Antibody variants against human USP19

Our target is a domain of human ubiquitin carboxyl-terminal hydrolase 19, or USP19, an enzyme that removes ubiquitin from other proteins.

Here is its sequence: LAFVKNDSYEKGPDSVVVHVYVKEICRDTSRVLFREQDFTLIFQTRDGNFLRLHPGCGPHTTFRWQVKLRNLIEPEQCTFCFTASRIDICLRKRQSQRWGGLE

The site spans strands, loops and a short helix, and facing it we have this starting antibody Fv: VH: QVQLVQSGAEVKKPGASVKVSCKASGYTFTDYYIHWVRQAPGQGLEWMGAINPSGGSTKYAPRLQDRVTMTRDTSTSTVYMELSSLRSEDTAVYYCARDEILGATPVYYFDYWGQGTTVTVSS VL: DVVMTQSPLSLPVTLGQPASISCKSSQSLVYSDGNTYLNWFQQRPGQSPRRLIKKVSWRDSGVPDRFSGSGSGTDFTLKISRVEAEDVGVYYCMQGTHWPYTFGQGTRLEIK

Computed backbone of the complex, before any changes:
């Protein structure tokens, strides 16, 4: 499992946004798997700063980050996006209520 | 190793129903949709629908939604496809195939397929 | 439903020669995220379909580099640079951008 710098916030009653700060994501091997109450970020990266924090790893290494969520989501309505500077994950809450935290 | 193993061939009469099973192994069952695709003799492929085995939610092709039901049993890692009110044009090979659950991202992988189940509908 | 039209439907090819299969969609396959969900499958005689290419041009692991995909919008092409005997079968394009997902009618590749 990877150590990833991240933060999250609630976007209105229906969504939670998660930012993961890793650059240079390999788009064809990287993705996010969603389940009823967790997600798993699977990625490869050429981000030198990230790789220096993980001795023995390189651009070919597959990293995983799984988060067990505080409440249920709708997997089919969640999204993810790889940008130049980070990974953005948007979770659609099953119930329109405040979570008060990601996990 | 990833495997999808389907139940055996079926012969049915018009108006009957058929239930085909697809047993998954070699991977985490709840991480992947199971899709069903059929192929009539000498014809191309037709997508029928999919099930998310984690919660059991389904999505069916509009042409079939009134006759198709997909279910799963997480304890046996098995998905079932039932097609009712069978007609001769339902004669086909029925395949299950898996795809990663990537949220709202469109389905674009069918990386592993079952061996196919022949269903013959004849009077 | 999005109609996927392949040409040719029958493609006899001499071993070692190139092959090219066209796939045209009735609507743009560019999704709201900017990706194009156009896939290619191979079905060898008596076998289940096998994915070759995803997202227009991304070859699957284990697919020989003689297979390549290209195209954009509504026009797509699968190319085999040098046809081998094991390439005999039917090739399907498939779109995953629009619901419901649809396949082309298939192109039968044969060695002449």
């Amino acid at each position: 499992l990877a150590f990833v710098k991240n933060d999250s916030y609630e976007k209105g009653p229906d969504s939670v946004v998660v930012h993961v700060y890793v650059k240079e994501i390999c788009r064809d091997t990287s993705r996010v798997l969603f389940r009823e109450q967790d997600f798993t970020l699977i990625f490869q990266t050429r981000d030198g700063n990230f790789l220096r924090l993980h001795p023995g790893c390189g651009p070919h290494t597959t990293f995983r980050w799984q988060v067990k969520l505080r409440n249920l989501i709708e997997p089919e309505q969640c999204t993810f996006c790889f940008t130049a500077s980070r990974i953005d994950i948007c979770l659609r809450k099953r119930q329109s209520q405040r979570w008060g935290g990601l996990e | 190793q990833v495997q999808l193993v389907q139940s055996g061939a079926e012969v049915k009469k018009p108006g009957a129903s058929v239930k085909v099973s697809c047993k998954a192994s070699g991977y985490t069952f709840t991480d992947y949709y199971i899709h069903w695709v059929r192929q009539a003799p000498g014809q191309g492929l037709e997508w029928m629908g999919a099930i998310n085995p984690s919660g059991g939610s389904t999505k069916y092709a509009p042409r079939l939604q009134d006759r198709v039901t997909m279910t799963r049993d997480t304890s046996t890692s098995t998905v079932y496809m039932e097609l009712s009110s069978l007609r001769s044009e339902d004669t086909a090979v029925y395949y299950c195939a898996r795809d990663e659950i990537l949220g709202a991202t469109p389905v674009y992988y069918f990386d592993y397929w079952g061996q196919g189940t022949t269903v013959t509908v004849s009077s | 439903d999005v109609v996927m039209t392949q040409s040719p439907l029958s493609l006899p090819v001499t071993l070692g020669q190139p092959a090219s299969i066209s796939c045209k969609s009735s609507q743009s396959l560019v999704y709201s995220d900017g990706n194009t969900y156009l896939n290619w499958f191979q079905q060898r005689p008596g076998q289940s379909p096998r994915r070759l290419i995803k997202k227009v041009s991304w070859r699957d692991s284990g697919v020989p580099d003689r297979f390549s995909g290209s195209g954009s919008g509504t026009d797509f092409t699968l190319k085999i640079s040098r046809v081998e005997a094991e390439d005999v079968g039917v090739y399907y394009c498939m779109q995953g951008t629009h619901w419901p997902y649809t396949f082309g009618q298939g192109t039968r590749l044969e060695i002449k």

Residues are numbered sequentially along each chain, without an antibody numbering scheme. Every structure and outcome here comes from a model's prediction of the interface, and none from the bench.

On the target, the site includes R27 to T29 in a loop, R31 to F34 in a strand, and then R35 and E36. A second stretch contributes P75 and E76 in the helix, followed by C78 to F80. We compare each trial with the best design so far, which we call the template.

Trial 1. We begin with heavy-chain L102K, in CDR-H3, where the leucine rests against target R31. Predicted binding is far weaker, and the starting design remains the template. The model cannot place this variant with confidence, so we have no new contacts to read. Plausibly, a positive lysine is repelled by the arginine that leucine can comfortably lie against.

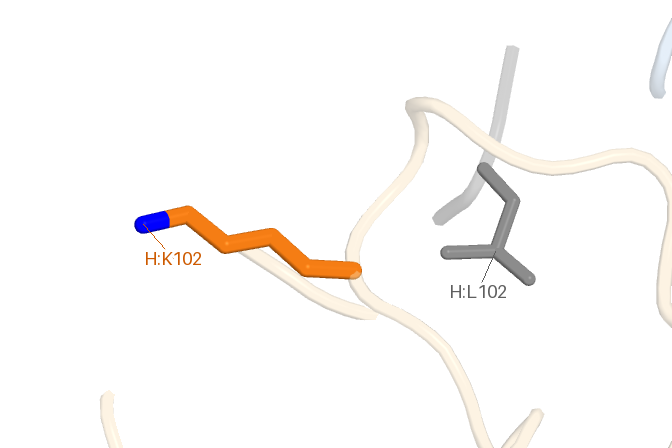
Heavy-chain L102K, with the old binder laid onto the new pose, the old side chain gray and the new one orange; target residues, otherwise blue, are too distant to be drawn. Each close-up shows one of several predicted models, with close polar atoms joined by dashes; the description keeps to bonds found in a majority of the models.

Trial 2. Light-chain K54Y changes a framework lysine that only grazes target D28. The substitution is predicted to boost binding, and it enters the template. Tyrosine also just brushes D28, while heavy-chain A104 loses a backbone hydrogen bond to target E76. These contacts do not explain the gain.

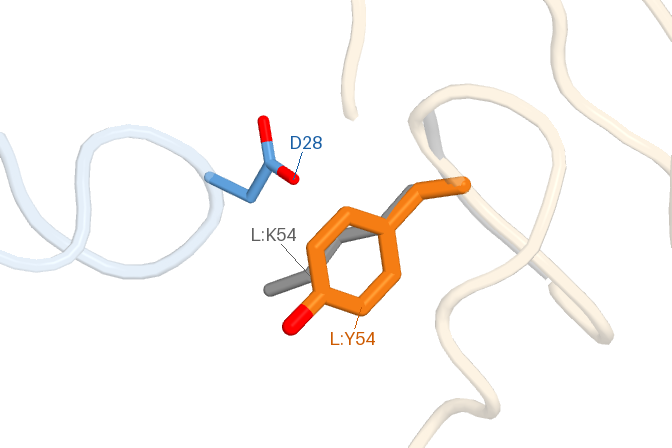
Light-chain K54Y beside target D28, with the old binder laid onto the new pose.

Trial 3. Next door in CDR-L2, light-chain K55M replaces a lysine in marginal contact with target R27 and D28. Predicted binding is sharply reduced, so the lysine stays. No reliable arrangement of the complex emerges. The positive charge near D28 may matter more than such light contact suggests.

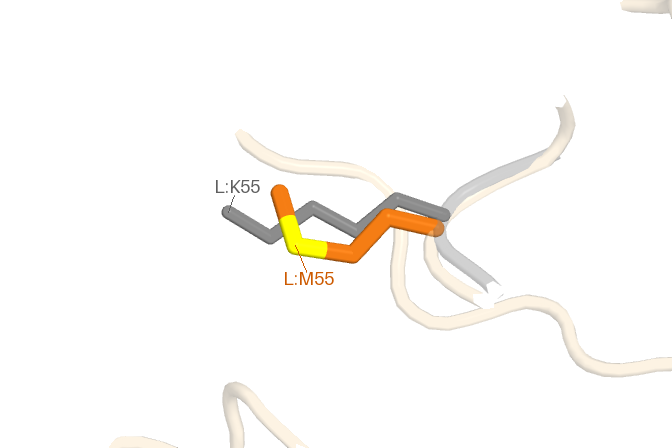
Light-chain K55M, with the old binder superimposed on the new pose and no target residue near enough to draw.

Trial 4. Heavy-chain Y33W takes us to CDR-H1, where the tyrosine lies against target E76. This is expected to hurt badly, and we keep the template. With tryptophan, the antibody's position becomes uncertain. Both residues are aromatic, but the larger double ring may not fit beside the target helix.

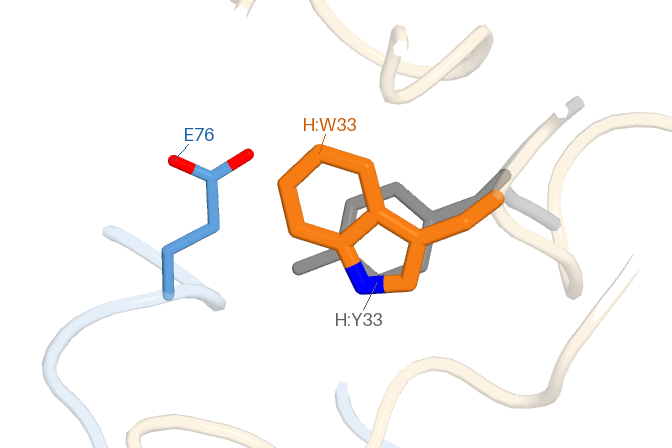
Heavy-chain Y33W, shown with target E76.

Trial 5. Heavy-chain I101F alters a CDR-H3 residue whose backbone hydrogen-bonds to the backbone of target F34. Predicted binding is much weaker, and isoleucine is retained. The model finds no convincing docking. Phenylalanine offers the same backbone groups, so the likely trouble is its bulky ring, which could hold the two backbones apart.

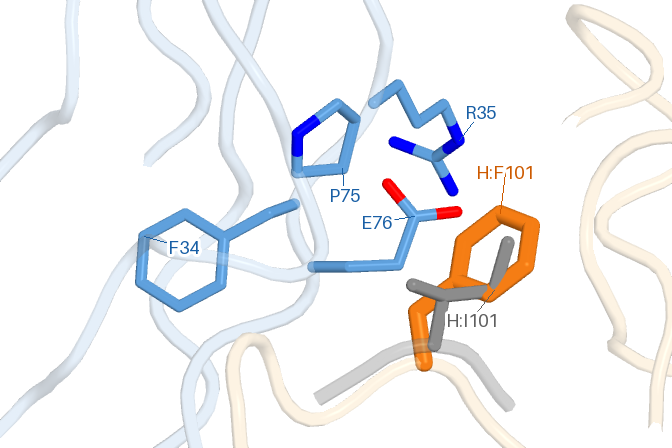
Heavy-chain I101F among target F34, R35, P75 and E76.

Trial 6. In CDR-H2, heavy-chain A50R replaces an alanine that has no consistent contact with the target. Predicted binding is slightly improved, and the substitution joins light-chain K54Y in the template. The arginine forms a salt bridge with target E76. Its long, positive side chain probably helps by reaching an acid that alanine cannot.

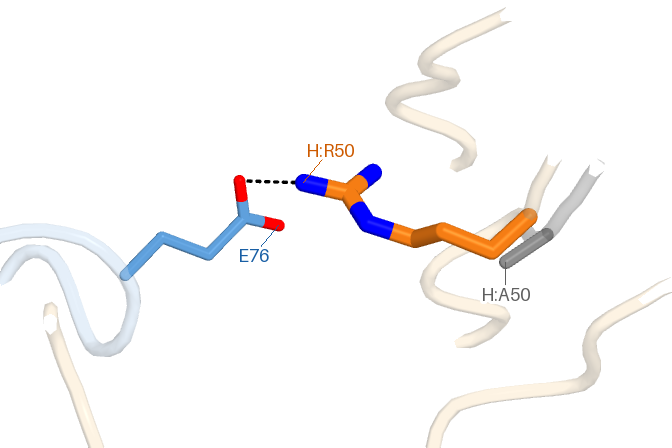
Heavy-chain A50R, shown with target E76.

Trial 7. Now consider light-chain W58Q, in CDR-L2. The tryptophan hydrogen-bonds to target D28 and sits against both D28 and T29. Predicted binding is essentially unchanged, and the template stands. Glutamine keeps both interactions with D28 but gives up T29. Elsewhere, heavy-chain T105 meets target F80, light-chain N35 and K55 gain hydrogen bonds to target R27, and that lysine loses its packing against D28. The gains and losses may cancel, and the large ring appears dispensable.

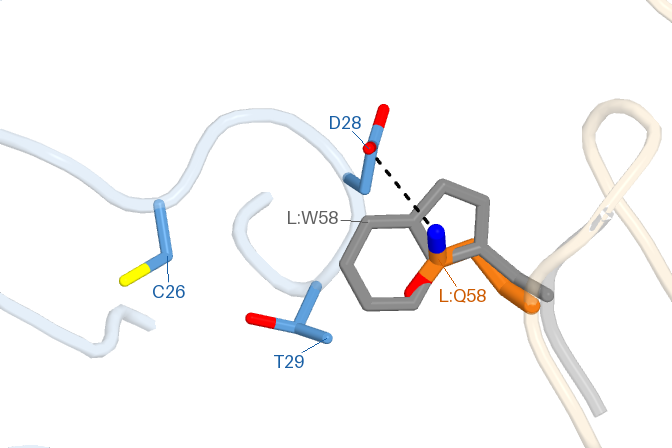
Light-chain W58Q beside target C26, D28 and T29.

Trial 8. Light-chain W58D puts an acid in place of that same tryptophan, against target D28 and T29. It is predicted to diminish binding and is set aside. The aspartate still contacts D28, bringing two negative charges together. Light-chain N35 and Y54 gain hydrogen bonds to this target loop, while light-chain K55 again loses its packing. Since neutral glutamine is tolerated, repulsion is the likely cost.

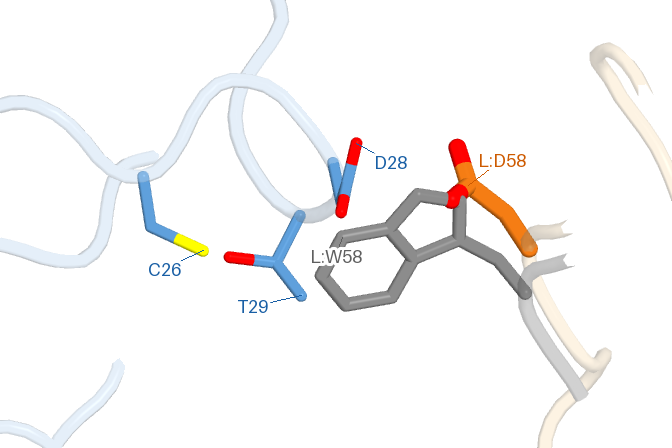
Light-chain W58D, shown with target C26, D28 and T29.

Trial 9. Heavy-chain E100Q neutralizes a CDR-H3 glutamate that forms a salt bridge with target R31 and nestles against R31 and L33. Predicted binding is reduced, so we keep glutamate. Glutamine holds on to L33 alone. Heavy-chain L102 also loses contact with L33, and light-chain K55 and W58 each lose an interaction with target D28. Because the side chain's shape hardly changes, the missing charge is the probable cause.

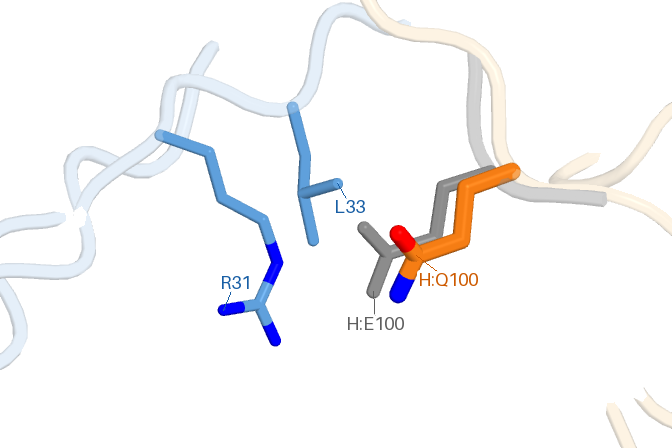
Heavy-chain E100Q beside target R31 and L33.

Trial 10. With light-chain W58N, a short amide replaces the tryptophan that contacts target D28 and T29. Predicted binding is stronger, and this becomes the template. Asparagine rests against D28, without the hydrogen bond or the T29 contact, so no added interaction accounts for the result. Perhaps this spot prefers a compact, neutral residue: glutamine is longer, and aspartate is similar in size but negative.

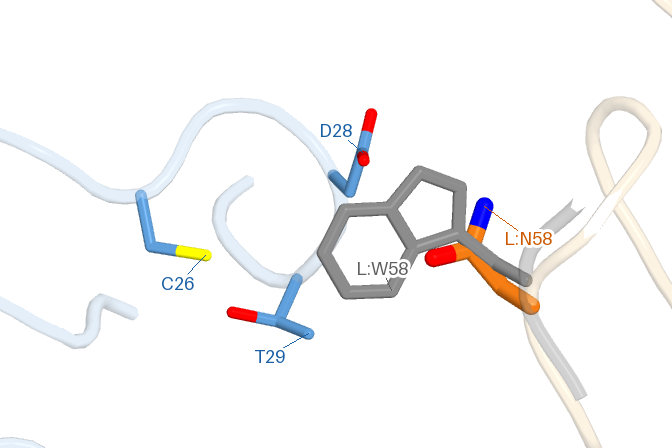
Light-chain W58N beside target C26, D28 and T29.

Trial 11. Heavy-chain G103L adds a side chain in CDR-H3, where glycine skims target F34, P75, E76 and C78. The substitution is predicted to diminish binding greatly, and glycine stays. The modelled complex is too uncertain to interpret. There may be no room for leucine, or the loop may need a backbone shape that glycine adopts more easily.

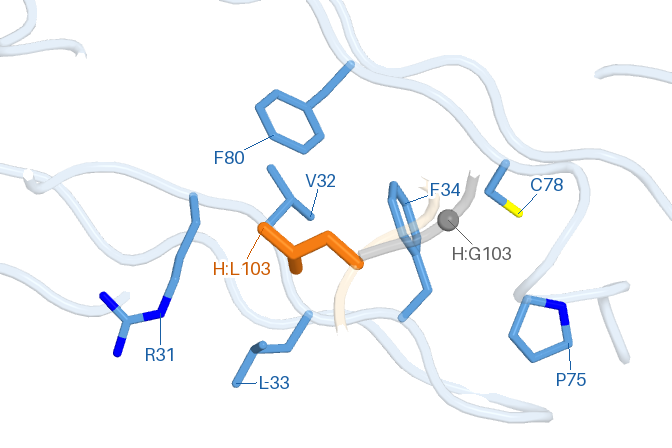
Heavy-chain G103L among target R31 to F34, P75, C78 and F80.

Trial 12. Farther along CDR-H3, heavy-chain Y109Q replaces a tyrosine that leans on target R31. Predicted binding is far weaker, leaving the template as it is. The model cannot settle on a placement. An aromatic ring offers arginine a broad, flat surface, which glutamine probably cannot supply.

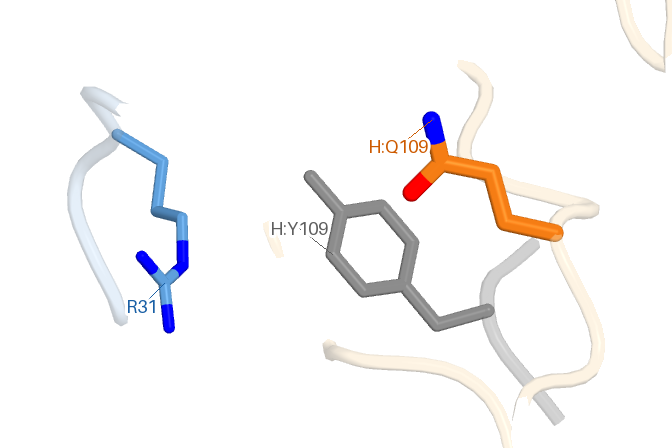
Heavy-chain Y109Q, shown with target R31.

Trial 13. Heavy-chain Y33E returns us to the tyrosine against target E76. This substitution is expected to hurt severely and is not kept. We get no trustworthy view of the new contacts, though glutamate could well repel E76. Since tryptophan also fares poorly, tyrosine's particular size and shape probably matter too.

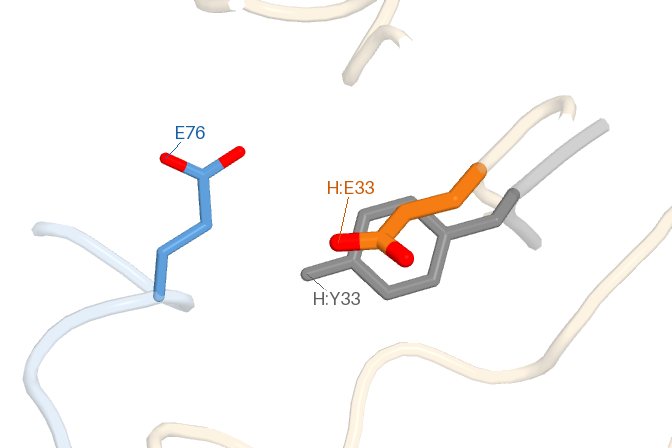
Heavy-chain Y33E beside target E76.

Trial 14. Heavy-chain R50N exchanges the arginine that pairs with target E76 for a neutral amide. Predicted binding is weaker, so arginine remains. Asparagine makes no lasting target contact. Meanwhile, light-chain N58 loses its packing against target D28, and the backbone of light-chain G34 gains a hydrogen bond to target R27. Like alanine, asparagine lacks both reach and charge, which supports a role for the salt bridge.

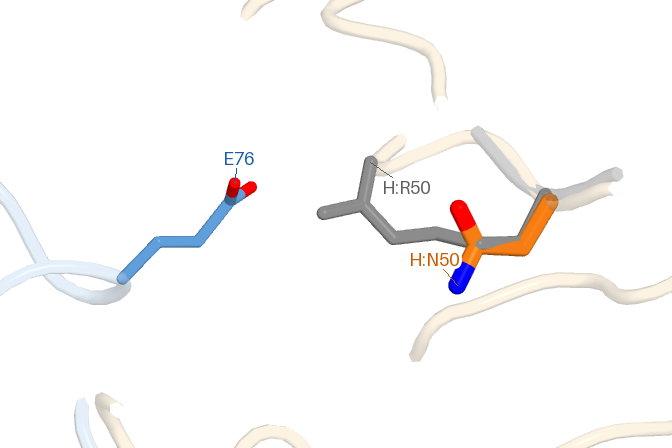
Heavy-chain R50N, shown with target E76.

The best design overall comes from trial 10 and carries heavy-chain A50R with light-chain K54Y/W58N. Its predicted binding is far stronger than that of the starting design, and the model is moderately confident of its interface.

Here is its sequence: VH: QVQLVQSGAEVKKPGASVKVSCKASGYTFTDYYIHWVRQAPGQGLEWMGRINPSGGSTKYAPRLQDRVTMTRDTSTSTVYMELSSLRSEDTAVYYCARDEILGATPVYYFDYWGQGTTVTVSS VL: DVVMTQSPLSLPVTLGQPASISCKSSQSLVYSDGNTYLNWFQQRPGQSPRRLIYKVSNRDSGVPDRFSGSGSGTDFTLKISRVEAEDVGVYYCMQGTHWPYTFGQGTRLEIK

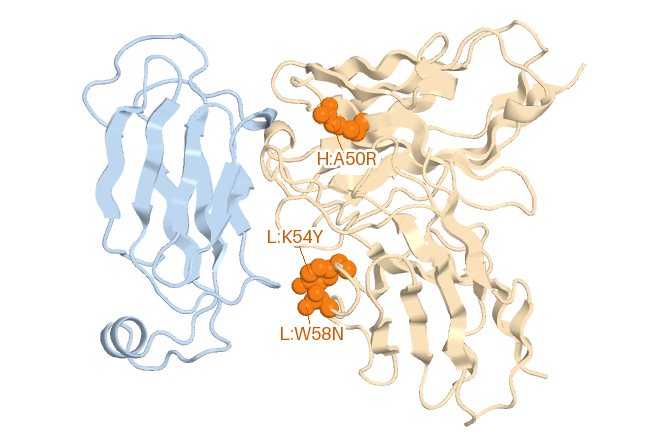
The whole final complex, with the target pale blue, the binder pale orange and the side chains that differ from the start as orange spheres.

So what does this target want? The predictions favor a CDR-H3 that surrounds target R31 with an acid, an aliphatic side chain and an aromatic ring: heavy-chain E100, L102 and Y109. In the same loop, heavy-chain I101 and A104 make backbone hydrogen bonds to target F34 and C78. Extra bulk at heavy-chain 101 or 103 is disfavored, as is lysine at 102.

Around target E76, the predictions favor tyrosine at heavy-chain 33, over tryptophan or glutamate, and more modestly arginine at heavy-chain 50. Heavy-chain N52 and S57 also hydrogen-bond to E76, while heavy-chain D31 and S54 engage target R35 and E36, though no trial tests these positions.

Near target D28, the predictions favor light-chain Y54, a retained positive K55, and a small, neutral amide at light-chain 58. Across the site, they advise against crowding the close contacts or placing like charges beside target D28, R31 and E76.